Q: The target is a bacterial fasciclin domain-containing protein, or possibly one domain of it: MSTIVDIAVSNENFSTLVAAVQAAGLVEALQSEGPFTVFAPVNDAFAALPPGTVQTLVDNPPQLARILKFHVVSGRWTQEALRQHSVLTSLEGSAIPIRFDPFEVKNSTVVSPDIEASNGIIHVIDRVILMG

The starting design is a 75-residue minibinder: SQDELDIAELERLIAAYQKLKNVSPELFMARLQAHDAMMTFKRFKDEGSPRERAARREFRRKLRRFRRLLRRAQQ

The two are predicted to dock like this:
């Protein structure tokens, strides 16, 4: 039974996310029982950020951690469960607007929903989402 | 168009931002948020839709905030 972290480590399309989670010191937190729902950006989502952004964040772990926590919600939120909600509160504390048709979280499209982990759910997204 | 002028302004502000010796976390986030809002606006540009209008308003708001913080950092 694979945790969210195990799934992310096993897929090369999450290598930037894994490096970011490690740099932010969030590996242990995301290995805990949860449950968590993680909106997981693929590598191309990070590449779409301005040049040098990921490196700057890696060099500032508290800020990186805040952005990463915006991608995490407490609870096991399937796509079906989310249809009953227009907003979720992230672990960072800011609201994540939810829309459907297509399935979007804030300004990002969910490209692969409902990936089950032992400690939660992963929804794969095509853009890094930001507070504010 | 005004949209083209706003996008060009963001590009100029980013160039000025890159010359700063020290950047606060707030200013770093403001640059990032303005870039993100520009990309969202570009995605919906020419739709003639409520979400295009909302994205334009968000882009202009984020651009103003980034400009303000950048000016403060340059003083």
């Amino acid at each position: 039974m694979s945790t969210i972290v195990d799934i992310a480590v096993s897929n090369e399309n999450f290598s930037t996310l894994v490096a970011a989670v490690q740099a932010a010191g969030l590996v242990e937190a995301l290995q805990s029982e949860g449950p968590f729902t993680v909106f997981a950006p693929v590598n191309d989502a990070f590449a779409a950020l301005p040049p040098g952004t990921v490196q700057t964040l890696v060099d500032n772990p508290p800020q990186l951690a805040r952005i990463l926590k915006f991608h995490v919600v407490s609870g096991r939120w399937t796509q079906e469960a989310l249809r009953q909600h227009s907003v979720l509160t992230s672990l960072e504390g800011s609201a994540i607007p939810i829309r459907f048709d297509p399935f979007e979280v804030k300004n990002s499209t969910v490209v692969s929903p409902d990936i089950e982990a032992s400690n939660g759910i992963i929804h794969v997204i095509d853009r890094v989402i930001l507070m504010g | 168009s005004q949209d083209e002028l706003d996008i060009a302004e963001l590009e100029r502000l980013i160039a000025a931002y890159q010359k700063l010796k020290n950047v606060s976390p707030e200013l770093f986030m403001a640059r990032l948020q303005a870039h993100d809002a520009m990309m969202t606006f570009k995605r919906f540009k020419d739709e003639g839709s409520p979400r295009e209008r909302a994205a334009r308003r968000e882009f202009r708001r984020k651009l103003r905030r980034f400009r303000r913080l950048l000016r403060r950092a340059q003083q």

Where do they meet?

A: The binder's second helix lies across two regions of the target. Binder F28, M29 and L32 cover a largely nonpolar patch that includes target P50, T53, T56, L57, I67 and L130. Further along, binder D36, T40 and R43 meet polar loop residues, among them target E104, N107, T109 and R127. All structures and all gains or losses in binding described here are computed, and none has been checked by measurement.

Q: How does the design fare with M to W at position 39 and R to S at position 43, both in helix 2?

A: It ranks worse than the start, which remains the incumbent, or best design so far. Binder R43 forms a salt bridge with target E104 and a hydrogen bond to T109; the short serine keeps neither. Binder M39 only grazes target R127, while the tryptophan rests against target G93. The binder also docks differently, so the cause is hard to assign.

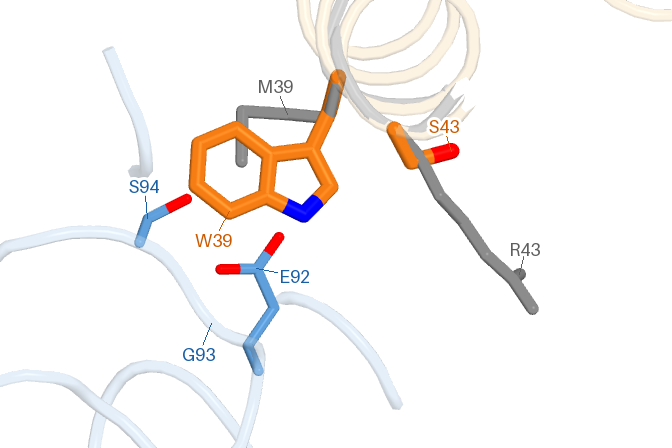
R to S at 43 and M to W at 39 near target E92, G93 and S94, with the old binder laid onto the new pose (old side chains gray, new orange, target blue). These views use one predicted model apiece and draw its polar contacts as dashes; some don't hold up in repeat predictions, and the text doesn't count them.

Q: What about F to I at position 28 with Q to N at position 33, in the same helix?

A: That ranks far worse, and no reliable docking emerges. In the incumbent, the F28 ring spans target T53, T56, L57 and Q63, and binder Q33 hydrogen-bonds to the backbone of target M131. Both replacements have less reach, which may matter.

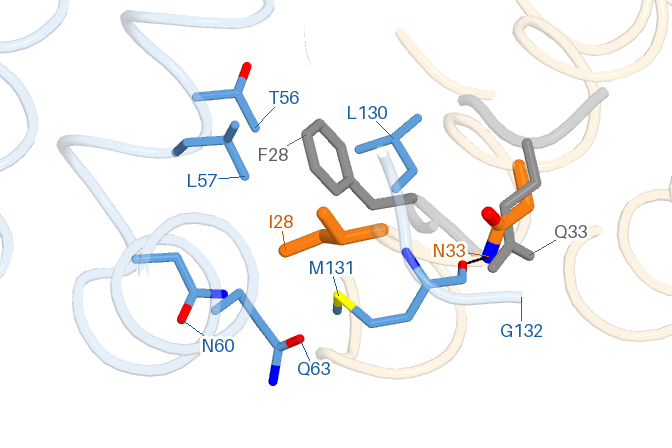
F to I at 28 and Q to N at 33, with target T56, L57, Q63 and M131.

Q: And F to T at position 28 with T to W at position 40?

A: The pair is predicted to be severely damaging, and the binder's placement is again uncertain. Threonine offers little of the ring's nonpolar surface. Binder T40 touches target N107 and hydrogen-bonds to R127, a role a bulky tryptophan seems unlikely to fill.

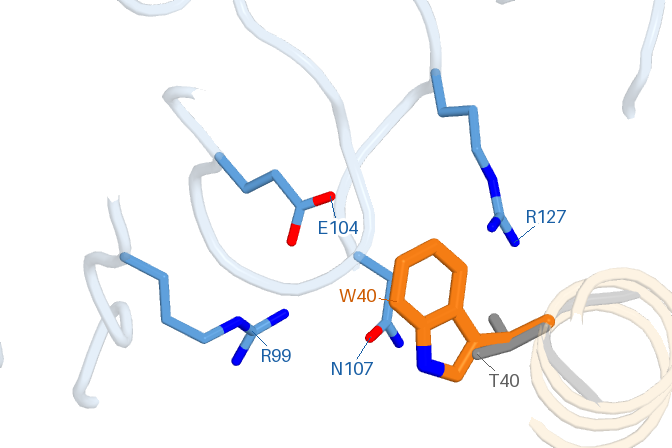
T to W at 40 near target N107 and R127, with the variant laid onto the earlier pose.

Q: Next is R to K at position 43, with E to R at position 58 in helix 3.

A: This design ranks better and becomes the incumbent, so both changes carry forward. Binder K43 keeps the links to target E104 and T109 without arginine's close approach to the positive target R127. Binder E58 has no lasting contact, whereas R58 hydrogen-bonds to the backbone of target G132, despite the positive target K106 nearby. Binder R51 also gains a salt bridge to target E104. Reduced repulsion and the added bonds could both contribute.

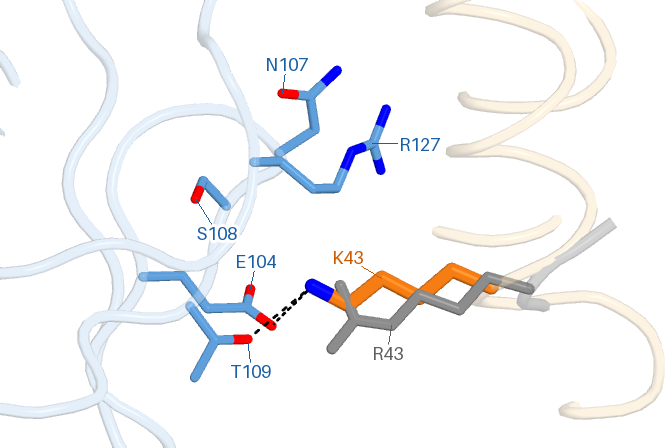
R to K at 43, with target E104, T109 and R127.

Q: What follows from D to E at position 36 and K to P at position 43, both in helix 2?

A: The design ranks far worse. Binder D36 holds target R127 through a salt bridge and a backbone hydrogen bond. The longer glutamate bonds to target N107 instead, and binder T40 loses its bond to R127 too. Proline gives up the lysine's contacts and tends to disrupt helices.

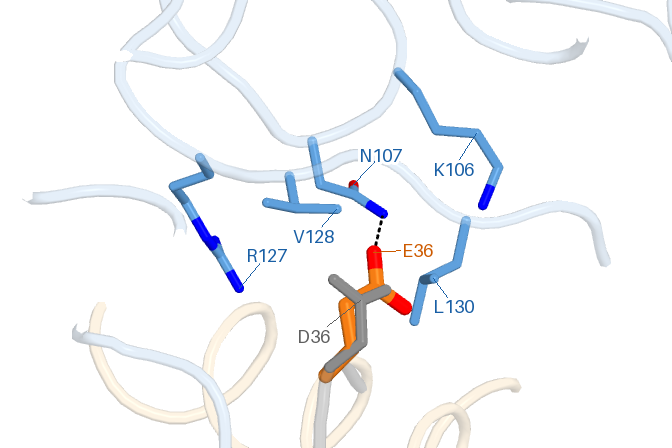
D to E at 36, with target N107, R127 and L130.

Q: How about Q to S at position 33 and, in helix 3, R to K at position 51?

A: Together they are predicted to be damaging. Serine loses the bond to target M131 and merely brushes L130. Lysine lies against the positive target R99 without the arginine's salt bridge to E104, so it keeps a likely repulsion and loses an attraction.

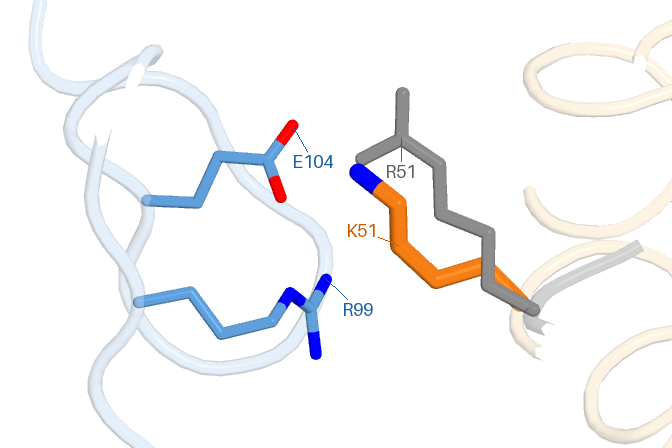
R to K at 51, with target R99 and E104.

Q: Suppose F to I at position 28 comes with M to L at position 29.

A: The result ranks far worse. Of the ring's four partners, isoleucine retains only target T56, and residue 29 moves from target I67 to M131. Binder K43 and R51 also lose their bonds to target T109 and E104, respectively, suggesting that altered packing here unsettles the distant polar end.

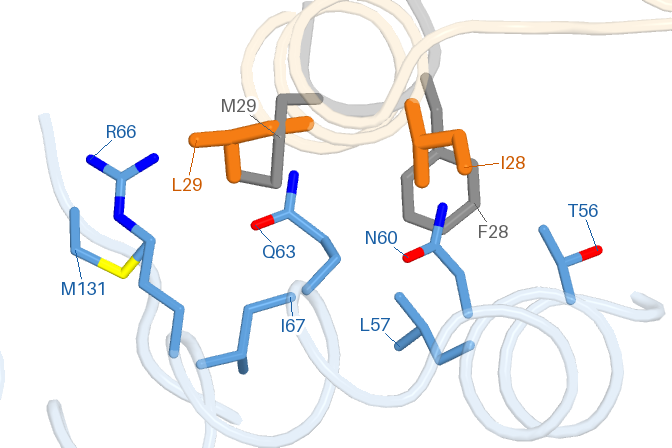
F to I at 28 and M to L at 29, with target T56, L57, I67 and M131.

Q: And Q to N at position 33 with R to I at position 51?

A: These are predicted to be tolerated, ranking about level with the incumbent, which stays. The binder docks differently, with N33 bonding to target Q63 instead of M131. Isoleucine leaves behind both the attraction to target E104 and the repulsion from R99. This hints that position 28 drives the earlier loss involving N33, though the backgrounds differ.

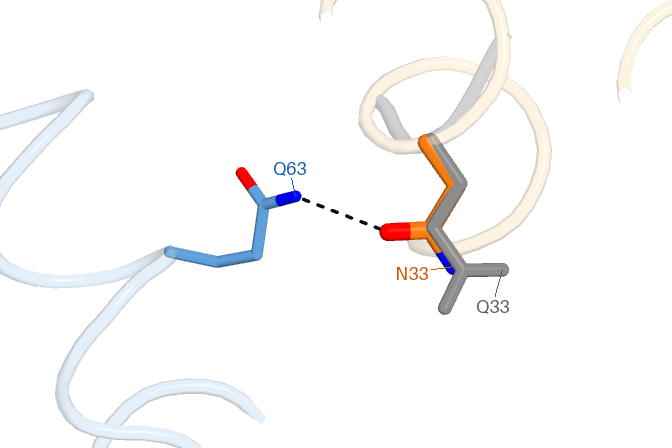
Q to N at 33 beside target Q63, with the old binder laid onto the new pose.

Q: What do D to N at position 36 and M to S at position 39 do?

A: They rank far worse. Asparagine has nearly aspartate's shape but no charge, and although it still touches target L130, both links to R127 disappear, as does binder T40's. A new hydrogen bond from binder S39 to target R127 apparently cannot compensate.

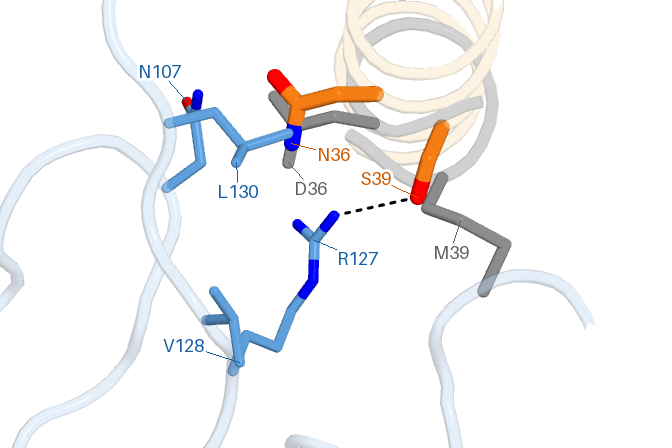
D to N at 36 and M to S at 39, with target R127 and L130.

Q: Then D to Y at position 36 with R to S at position 51?

A: This is predicted to be strongly damaging. Tyrosine lies against target L49, V128 and L130 and bonds to the V128 backbone, but lets go of R127. Binder S51 makes no lasting contact, and binder T40 and K43 each lose a hydrogen bond. Extra packing seems a poor exchange for this polar network.

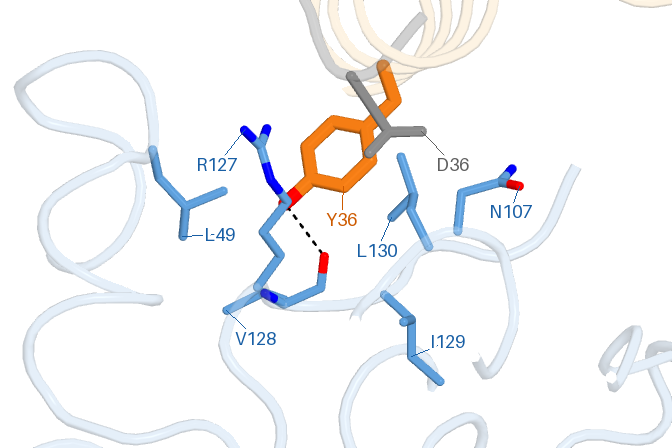
D to Y at 36, with target L49, R127, V128 and L130.

Q: How does D to E at position 36 fare alongside K to R at position 43?

A: It ranks far worse. Glutamate again misses target R127 despite its negative charge, so length probably matters too, and binder T40 loses its bond there. Binder R43 trades target E104 and T109 for the N107 backbone and sits near the positive R127.

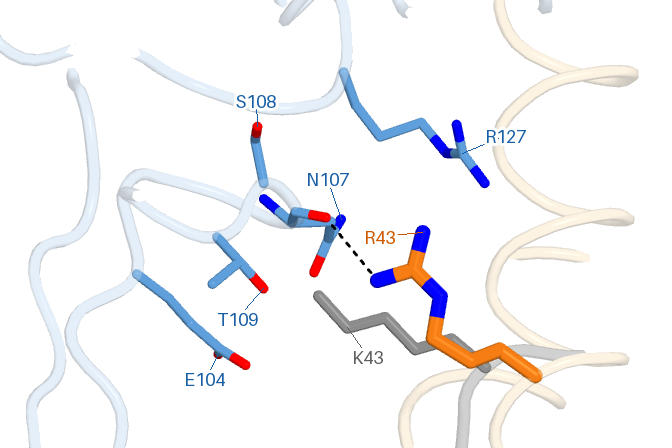
K to R at 43, with target E104, N107, T109 and R127.

Q: What of F to V at position 28, with K to R at position 62 in helix 3?

A: A large loss is predicted. Valine reaches only target T56, while residue 62 skims target G132 either way. Binder D36 loses its backbone bond to target R127, and binder T40 loses both contacts. The missing ring is the likelier cause.

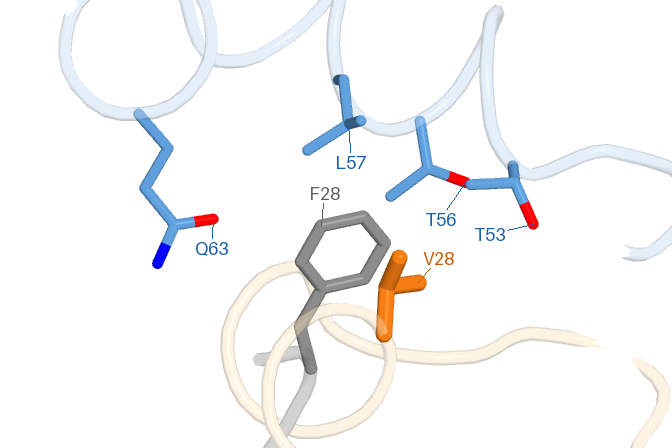
F to V at 28, with target T53, T56, L57 and Q63.

Q: And L to M at position 32, in helix 2, with K to R at position 43?

A: The pair ranks far worse. Methionine keeps target T53 and L130 but exchanges P50 for I67. Binder R43 retains target E104 and T109 and adds a bond to the N107 backbone, yet again approaches R127. Repulsion or a poorer nonpolar fit may outweigh the added bond.

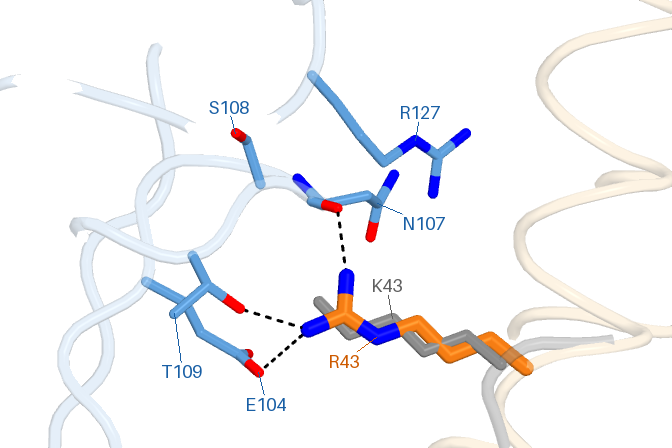
K to R at 43, with target E104, N107, T109 and R127.

Q: In helix 3, what about R to D at position 51 and R to L at position 58?

A: These changes are predicted to be highly damaging. Aspartate forms a salt bridge with target R99 in place of the one to E104, and leucine loses the bond to target G132. An acid near the negative E104 may carry its own cost.

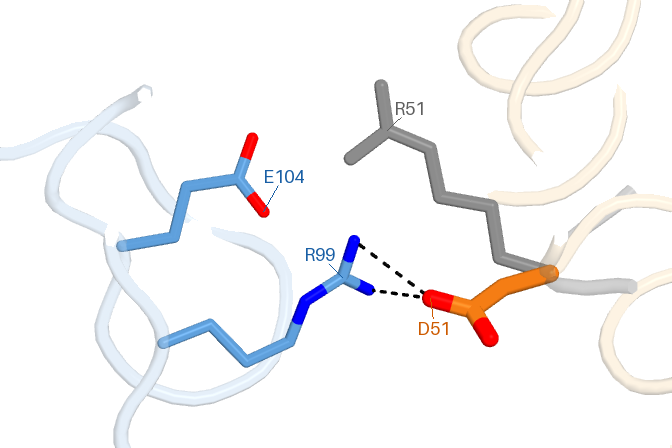
R to D at 51, with target R99 and E104.

Q: Back in helix 2, how do H to F at position 35 and T to W at position 40 compare?

A: They rank far worse than the incumbent. Phenylalanine touches target L49 and P50 but cannot make histidine's hydrogen bond to the target A48 backbone. Tryptophan keeps target N107 and loses R127. Binder F28, D36 and K43 each shed a contact, as if the added bulk displaces the helix.

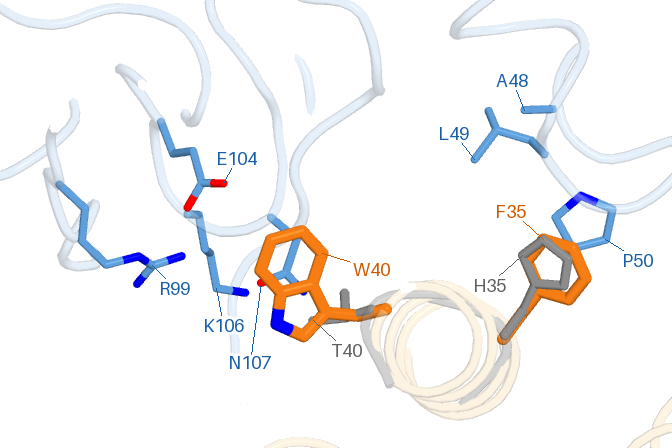
T to W at 40 and H to F at 35, with target A48, P50 and N107.

Q: What happens with D to W at position 36 and T to Y at position 40?

A: The design ranks far worse, and the prediction settles on no trustworthy arrangement. Both small residues that hold target R127 become large aromatics, which plausibly crowd the loop as well as removing the charge pairing.

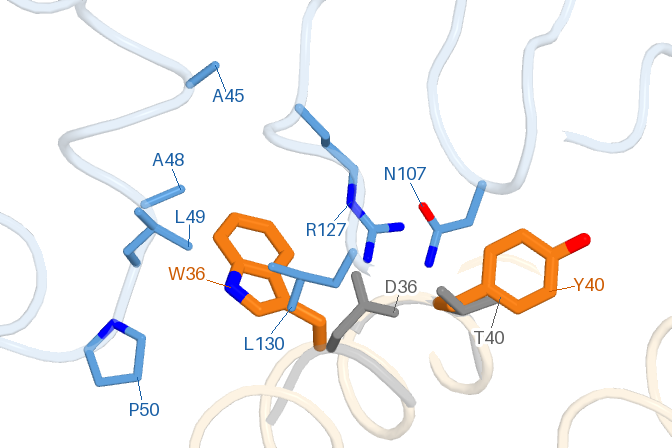
D to W at 36 and T to Y at 40 near target N107, R127 and L130, with the variant laid onto the earlier pose.

Q: And R to M at position 58 with K to R at position 62?

A: That ranks worse. Methionine lacks arginine's hydrogen-bond donors and loses target G132, which binder R62, like the lysine, only skims. Binder P25 also loses its backbone bond to target Q63. Escaping the charge of target K106 appears not to repay these losses.

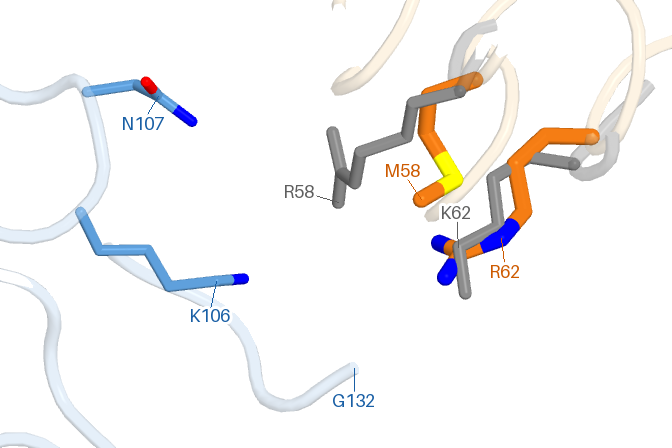
R to M at 58 and K to R at 62, with target K106 and G132.

Q: How about L to I at position 32 with R to N at position 58?

A: It is predicted to be very damaging. Isoleucine keeps leucine's partners, target P50, T53 and L130. Asparagine loses the bond to the target G132 backbone, but binder K62 picks one up. The contacts do not explain so large a drop.

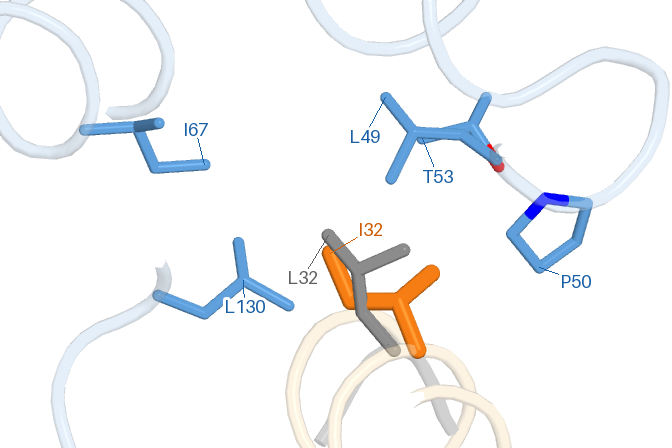
L to I at 32, with target P50, T53 and L130.

Q: What about R to Y at position 31 and F to Y at position 44, both in helix 2?

A: The pair is predicted to be advantageous and becomes the incumbent. Binder Y31 rests on target P50 as the arginine does, and aromatic rings often suit proline. Binder F44 hardly reaches target E104, whereas Y44 hydrogen-bonds to it and lies against both E104 and N107. Target L130 passes from binder L32 to M29. The added hydroxyl at 44 is a plausible source of the gain, but neither change appears alone.

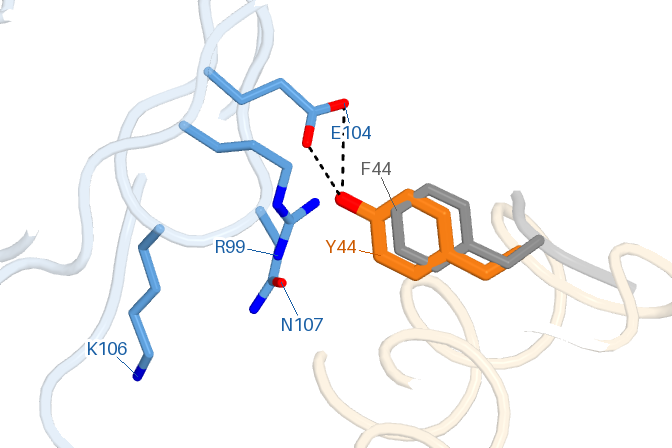
F to Y at 44, with target E104 and N107.

Q: Which design is best overall?

A: This one, with Y31, K43, Y44 and R58, ranks far better than the start and has a confidently predicted interface: SQDELDIAELERLIAAYQKLKNVSPELFMAYLQAHDAMMTFKKYKDEGSPRERAARRRFRRKLRRFRRLLRRAQQ

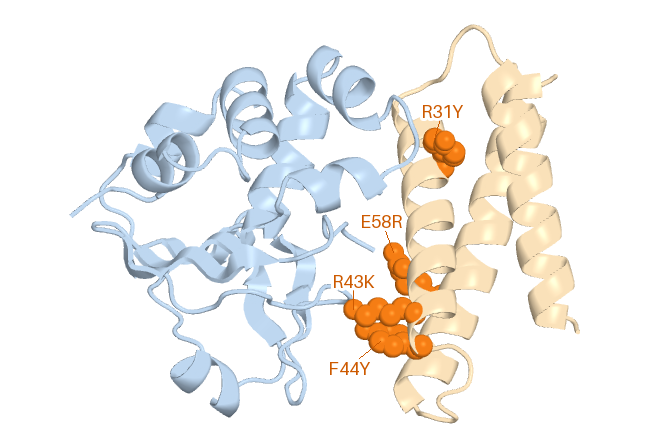
The whole final complex, with the target pale blue, the binder pale orange and the side chains that differ from the start as orange spheres.

Q: So what does this target want from a binder?

A: The predictions favor two anchors on helix 2. One is nonpolar: a broad ring at binder position 28 over target T53, T56 and L57, supported by M29 and L32. The other is a short acid at binder 36 with a small hydroxyl side chain at 40, both holding target R127. Every design altering 28, 32, 36 or 40 ranks far worse, although changes always come in pairs, leaving individual effects inferred.

Around these anchors, the predictions favor lysine at 43 and tyrosine at 44 facing target E104, tyrosine at 31 against target P50, and arginine at 58 reaching the target G132 backbone. Binder positions 33 and 51 allow some latitude, though with a different docking. They disfavor smaller side chains at 28, a longer or uncharged residue at 36, bulky aromatics at 36 or 40, and serine, proline or a return to arginine at 43.